Mutating a minibinder against an archaeal Aha1-like domain

The target was the Activator of Hsp90 ATPase homologue 1/2-like C-terminal domain-containing protein from a Euryarchaeota archaeon.

Target sequence: MEENILKEVARERRLTKIIDSPPDKVFNAWIDPLQLRAWWGPHDFTSREVMIEPRVGGKFSVEMEDEDGRIFPMRGVFHEFQEPSRLVFTTSVIYDPDGRPLEALNTIIFNGKEGGTEVVWAWKAIDPAPTAIVSVALMGFDKVTTDSLSRLSELMTRVSI

Starting binder: DIEEDDEKIVEKIKRLAKKSKDKKLYEEVNEKLDNYDKFGFFQVAELIRLIIDHEDIFIKKIE

Predicted complex (target, then binder):
Amino acid sequence: MEENILKEVARERRLTKIIDSPPDKVFNAWIDPLQLRAWWGPHDFTSREVMIEPRVGGKFSVEMEDEDGRIFPMRGVFHEFQEPSRLVFTTSVIYDPDGRPLEALNTIIFNGKEGGTEVVWAWKAIDPAPTAIVSVALMGFDKVTTDSLSRLSELMTRVSI
Amino acid sequence: DIEEDDEKIVEKIKRLAKKSKDKKLYEEVNEKLDNYDKFGFFQVAELIRLIIDHEDIFIKKIE
């Protein structure tokens, strides 16, 4: 019983950030390919291709490239699409080129707060990967998502004035 | 706290690598985990690959 509770917590992460921009503008940063390319991921990589079909069943696709030219595709599908308050979409990332991708469910909540937005980003591993693998992925999620949300905040601040 | 659990996971991975007596594996694990606070997308991918390539050390012993 208690081990199951710990394993359930170990498969999920949640981060919250206040962004100084209204919910409709912050929401649009997830669905406009030009904006997403500018803020998605850690500062030390680039997005070479972004495709977004902004609807339930639509594709979410980003190809990330490191300085050595290695390509890491991230692909998924929108499951929920409630502009401007809520997005739910999958991501599938190939961490092991000879193995299967790690699949996760992303839930993004956009709460309006006095001229800004409280963004809640929850990430949950949705395939039966070993606990050690999921734990490492969750550790990376915190760093990568914190860095991404910092880039999003910078993008929104530059536009606001 | 989740961050406190992460430190325990890091120490467990290092301990399993040391117990394996594979010097190259232990050095690689320590190199990757010594930079845990700077983990990005690629560092995660490399560590996951290392764990999969040595699953008899890292995965089966947990059970």

All structures and binding outcomes here are computed predictions, not measurements.

Round 1 changed binder aspartate 6 to histidine, aspartate 22 to asparagine and phenylalanine 42 to threonine. Asp6, in the first helix, had paired with target Arg13 but sat near the like-charged Asp142. Phe42, in the third helix, had rested on target Phe45 and Asp66, and Asp22 had no stable contact. This sequence was predicted to bind more tightly and became the template, the base for further mutations. His6 hydrogen-bonded to target Asp142 and Thr42 to Asp66, so both acids probably gained more suitable neighbors.

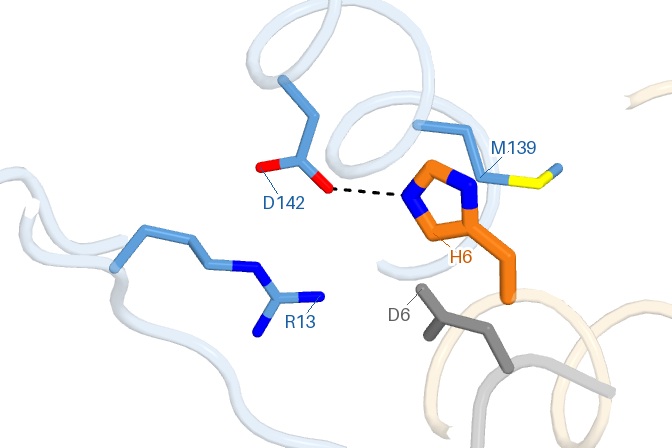
Aspartate 6 to histidine near target Arg13, Met139 and Asp142, with the old side chain gray, the new one orange and target residues blue. Only one of the repeated predictions is pictured each time, with dashes for its possible hydrogen bonds; the text goes by what most predictions agree on, which may be fewer bonds.

Round 2 tried lysine 12 to asparagine, threonine 42 to valine and isoleucine 52 to valine. Lys12 had paired with target Glu2, Thr42 had bonded to Asp66, and Ile52 had grazed Ile133. Predicted binding held steady, and the template stayed. Asn12 touched target Ile5, while Val42 traded the hydrogen bond for packing on Arg70 and Phe72, perhaps an even exchange.

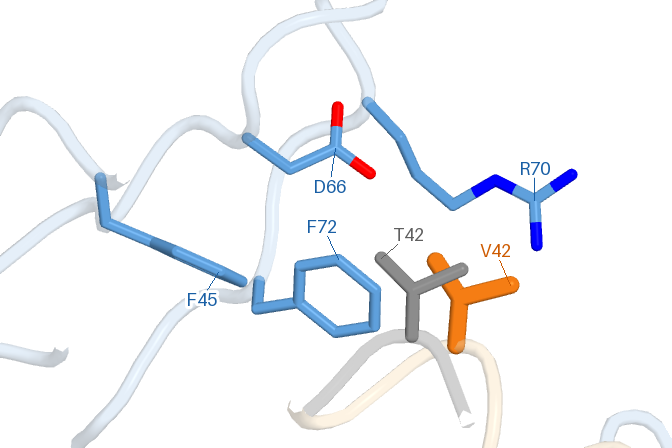
Threonine 42 to valine beside target Asp66, Arg70 and Phe72.

Round 3 combined isoleucine 9 to valine, lysine 19 to glutamate and phenylalanine 58 to glycine. Ile9 had lain against target Val9, Ser135 and Met139, Phe58 had brushed Ala132, and Lys19 had no lasting partner. Of the two designs, the template was the better predicted binder. The shortened residue 9 lost target Val9, and binder Ile59 lost Pro130 and Ile133, possibly because the neighboring glycine loosened its loop.

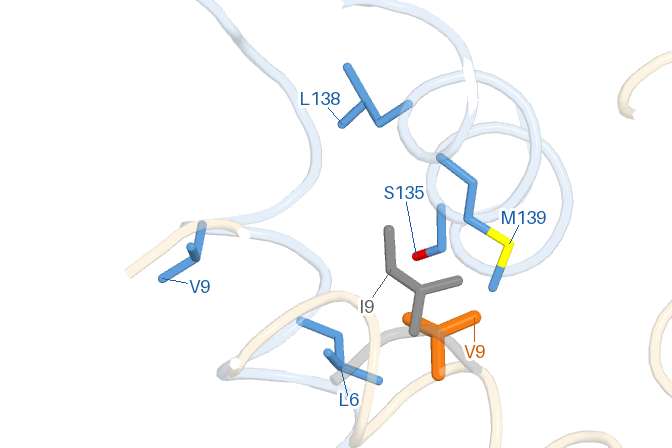
Isoleucine 9 to valine near target Val9, Ser135 and Met139.

Round 4 made lysine 12 to serine, phenylalanine 41 to tyrosine and isoleucine 52 to alanine. Phe41 had filled a hydrophobic pocket including target Phe45, Met64, Phe72 and Val144, while Lys12 had held Glu2 and Ile52 had hardly made contact. The changes seemed to do nothing to predicted binding and were dropped. Tyr41 stayed in the pocket, exchanging target Tyr95 for Pro42, and Ser12 kept only Leu6. The Lys12 salt bridge again looked dispensable.

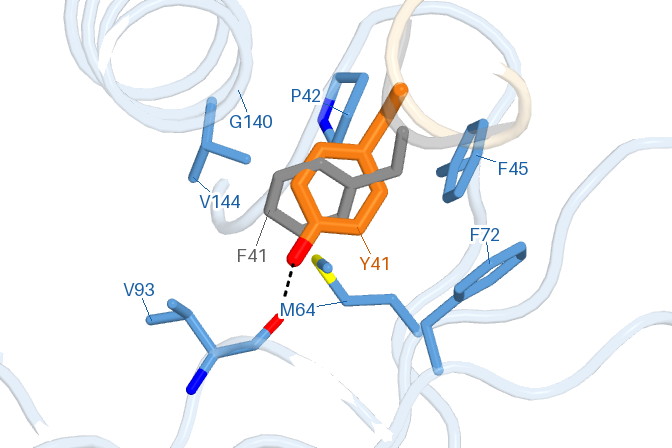
Phenylalanine 41 to tyrosine among target Phe45, Met64, Phe72 and Val144.

Round 5 changed glutamate 46 to lysine, leucine 47 to arginine and arginine 49 to tyrosine, all in the third helix. Glu46 and Arg49 had formed salt bridges with target Arg70 and Asp96, respectively, and Leu47 had touched Val136. Affinity was estimated to be far lower than the template's. No reliable complex emerged, plausibly because both charge pairs were removed and a charge landed beside a hydrophobic surface.

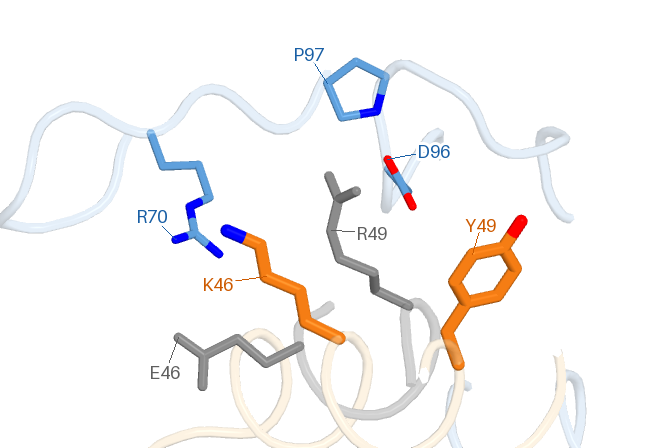
Arginine 49 to tyrosine and glutamate 46 to lysine, overlaid on the earlier pose near target Arg70 and Asp96.

Round 6 modeled threonine 42 to alanine, valine 44 to threonine and leucine 47 to glutamate. Thr42 had bonded to target Asp66, Val44 had nestled against Tyr95, Val136, Met139 and Gly140, and Leu47 had covered Val136. The set appeared to impair modeled binding severely. The binder could not be placed with confidence, but polar groups at 44 and 47 were likely costly to bury.

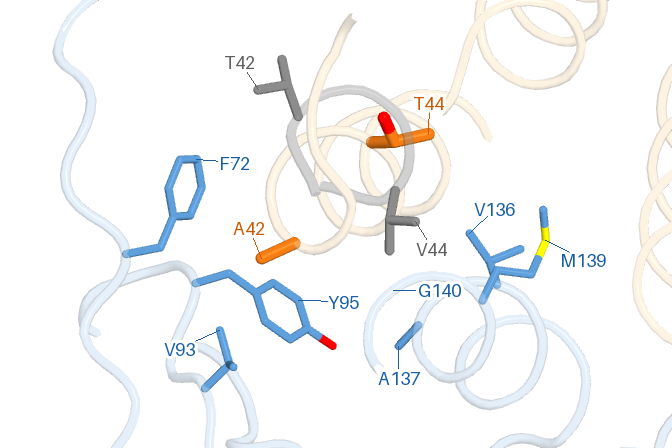
Valine 44 to threonine and threonine 42 to alanine near target Phe72, Tyr95, Val136 and Met139.

Round 7 tried lysine 12 to proline, leucine 47 to arginine and isoleucine 51 to arginine. Lys12 had reached target Glu2, while Leu47 and Ile51 had shared Val136, with Ile51 also on Ile133. This sequence was predicted to bind far more loosely. Its position on the target was uncertain. Proline may have disrupted the first helix, and arginines presumably suited the greasy patch poorly.

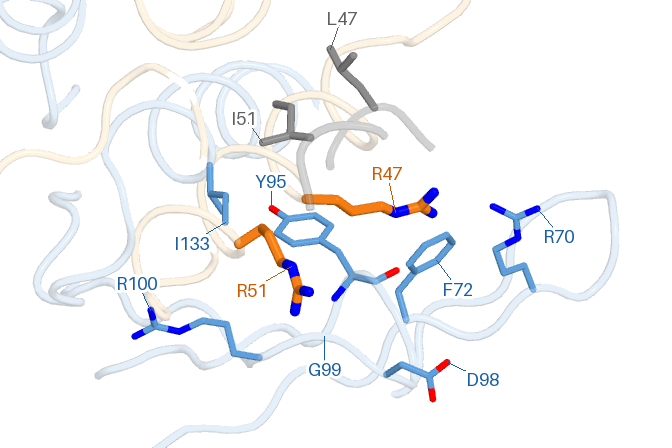
Isoleucine 51 and leucine 47 to arginine, overlaid on the earlier pose with target Tyr95, Asp98 and Ile133.

Round 8 combined isoleucine 9 to threonine, lysine 12 to asparagine and glycine 40 to aspartate. Ile9 had contacted target Val9, Ser135 and Met139, Lys12 had contacted Glu2 and Leu6, and Gly40 had skimmed Lys143. Predicted binding improved, making this the template. Thr9 swapped target Val9 for Val136, Asn12 bonded to the Lys7 backbone, and Asp40 still only skimmed Lys143. Asn12 had also appeared in a neutral round, so any benefit from it may depend on context.

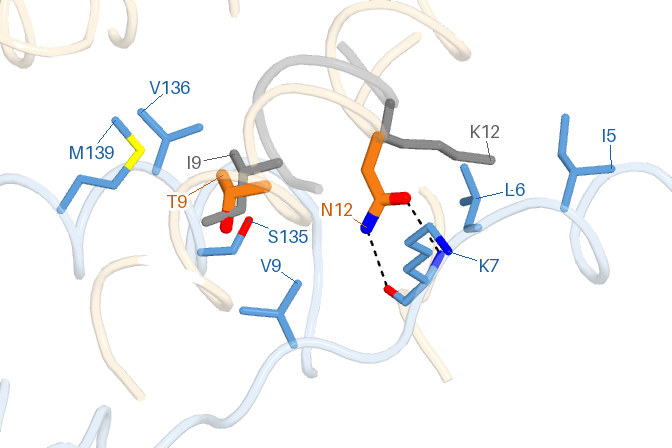
Isoleucine 9 to threonine and lysine 12 to asparagine near target Lys7, Ser135, Val136 and Met139.

Round 9 made phenylalanine 39 to tyrosine, valine 44 to alanine and phenylalanine 58 to tryptophan. Phe39 had leaned on target Met139, Val44 on Val136, Met139 and Gly140, and Phe58 only lightly on Ala132 and Ile133. The predictions favored the template over the variant. Tyr39 kept its contact and Trp58 added none, but Ala44 scarcely reached the target, making lost packing the likeliest cause.

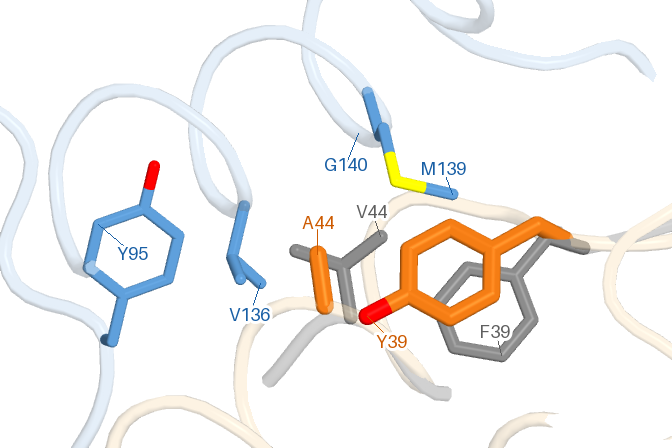
Valine 44 to alanine and phenylalanine 39 to tyrosine beside target Val136, Met139 and Gly140.

Round 10 changed isoleucine 2 to lysine, leucine 16 to tyrosine and isoleucine 62 to phenylalanine. Ile2 had touched target Arg13, Trp123 and Asp142, Leu16 had touched Leu6, and Ile62 had lain against Glu8, Val9, Thr131 and Ala132. The changes seemed to hurt predicted binding and were discarded. Lys2 gained a hydrogen bond to target Thr146, but Tyr16 barely met Leu6 and Phe62 disengaged, suggesting that the rings fitted poorly.

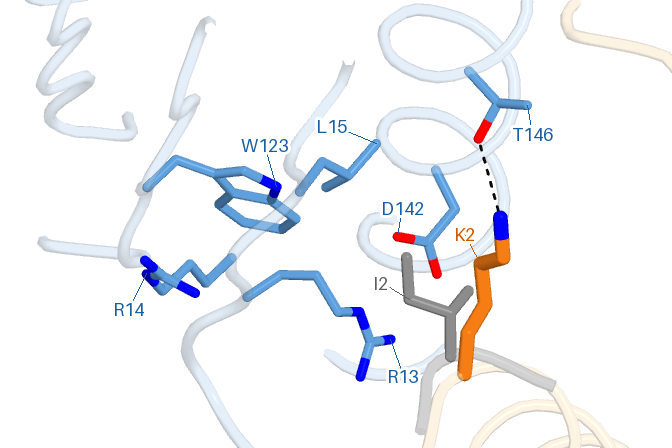
Isoleucine 2 to lysine near target Arg13, Trp123, Asp142 and Thr146.

Round 11 tried lysine 8 to arginine, phenylalanine 41 to tyrosine and leucine 47 to alanine. Lys8 had rested on target Lys7, Phe41 in its pocket and Leu47 on Val136. Estimated affinity fell below the template's. Arg8 lost contact, Ala47 hardly reached target Val136, and Tyr41 gave up Pro42, Val93 and Tyr95. Since Tyr41 had been tolerated in round 4, the other two may have mattered more.

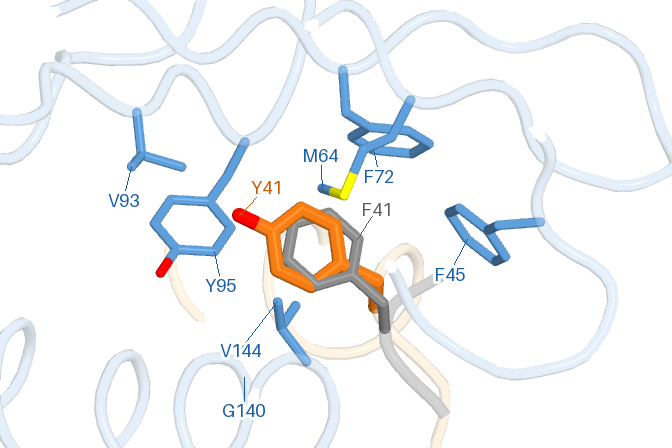
Phenylalanine 41 to tyrosine with target Phe45, Phe72, Val93 and Tyr95.

Round 12 modeled glutamate 11 to valine, phenylalanine 41 to leucine and isoleucine 48 to leucine. Glu11 had touched target Lys7, Phe41 had occupied the pocket, and Ile48 had covered Tyr95, Ile133, Val136 and Ala137. The set appeared to enhance modeled binding and became the template. Val11 made no steady contact and both leucines had fewer partners, although binder Ile59 regained target Pro130 and Ile133. The contacts did not clearly explain the gain.

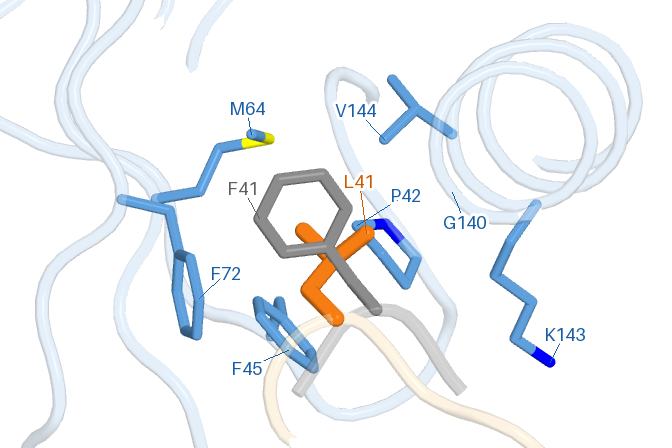
Phenylalanine 41 to leucine among target Pro42, Phe45, Phe72 and Val144.

Round 13 combined aspartate 5 to glutamate, arginine 15 to glutamate and isoleucine 59 to glutamate. Asp5 had paired with target Arg13, Arg15 had touched Ile5, and Ile59 had touched Pro130 and Ile133. This sequence was predicted to bind more tightly and took over as template. Glu15 kept target Ile5 and Glu59 kept Ile133. The longer Glu5 bonded to the target's Ala10 backbone, and binder Lys8 and Asn12 to those of Glu8 and Lys7, probably securing that loop.

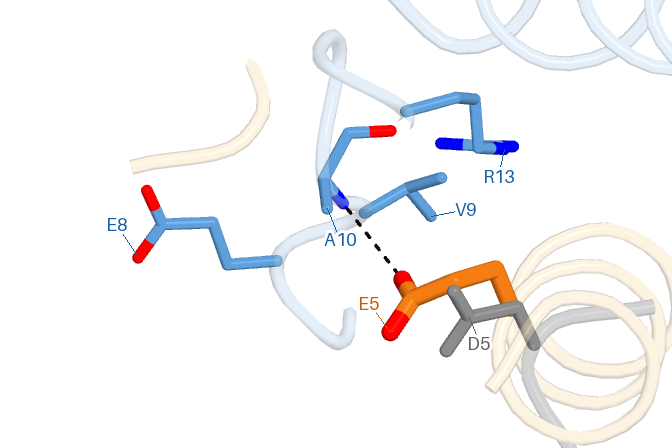
Aspartate 5 to glutamate beside target Ala10 and Arg13.

Round 14 made lysine 8 to arginine, leucine 16 to isoleucine and phenylalanine 39 to serine. Lys8 had bonded to target Glu8, Leu16 had met Leu6, and Phe39 had met Met139. Predicted binding deteriorated sharply against the template. Arg8 only brushed target Glu8, Ile16 lost contact, and Ser39 shifted to Lys143. Binder Glu5 also released target Ala10, so the first helix's hold had probably weakened.

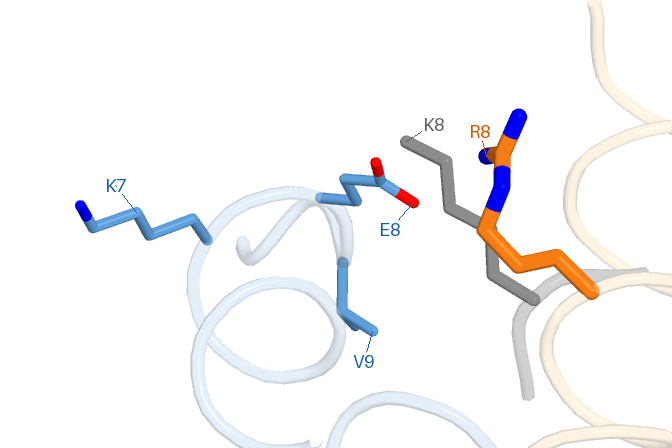
Lysine 8 to arginine near target Lys7, Glu8 and Val9.

Round 15 changed threonine 9 to isoleucine, leucine 41 to tyrosine and glutamate 63 to glutamine. Thr9 had touched target Ser135, Val136 and Met139, Leu41 had sat in the pocket, and Glu63 had grazed Glu8. The template came out as the better predicted binder. Tyr41 added target Tyr95 and Gln63 grazed Met1, but Ile9 swapped Val136 for Val9 and binder Lys8 lost its hydrogen bond. Threonine may position the first helix better.

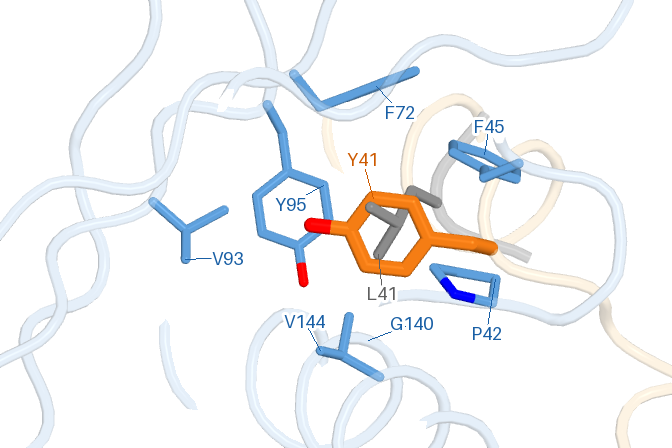
Leucine 41 to tyrosine among target Phe45, Phe72, Tyr95 and Val144.

Round 16 tried leucine 41 to alanine, arginine 49 to tyrosine and lysine 61 to arginine. Leu41 had filled the pocket, Arg49 had bridged target Asp96 and Asp98, and Lys61 had no regular partner. The changes seemed to hurt predicted binding. Ala41 reached only target Phe45, Tyr49 traded its salt bridges for Tyr95, and Arg61 approached the like-charged Arg11. Any of these could have contributed.

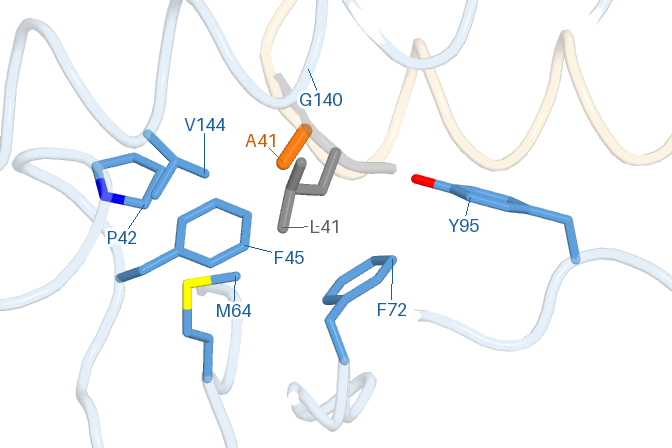
Leucine 41 to alanine with target Phe45, Met64, Phe72 and Val144.

The best design came from round 13, carried the mutations of rounds 1, 8 and 12 as well, and was predicted to bind far better than the start.

Final binder: DIEEEHEKTVVNIKELAKKSKNKKLYEEVNEKLDNYDKFDLTQVAELLRLIIDHEDIFEKKIE

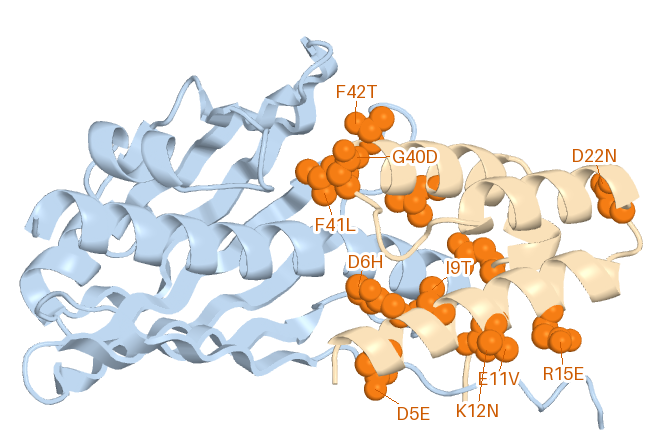
The final complex, with the target pale blue, the binder pale orange and side chains changed from the start as orange spheres.

Because mutations came in groups, preferences at single positions are inferences. The predictions favor a hydrophobic third helix, with leucine at binder position 41 in the pocket around target Phe45 and Phe72, and Val44, Leu47, Leu48 and Ile51 around target Val136. At the edges, they favor binder His6 by target Asp142, a small residue such as Thr42 by Asp66, and Arg49 between Asp96 and Asp98. Binder Glu5, Lys8 and Asn12 supplied hydrogen bonds to the target's N-terminal loop, with Thr9, Leu16, Phe39 and Ile62 adding packing. The predictions argue against charges at 47 or 51, alanine at 41, 44 or 47, proline in the first helix, arginine at 8, and aromatic rings at 16, 49 or 62.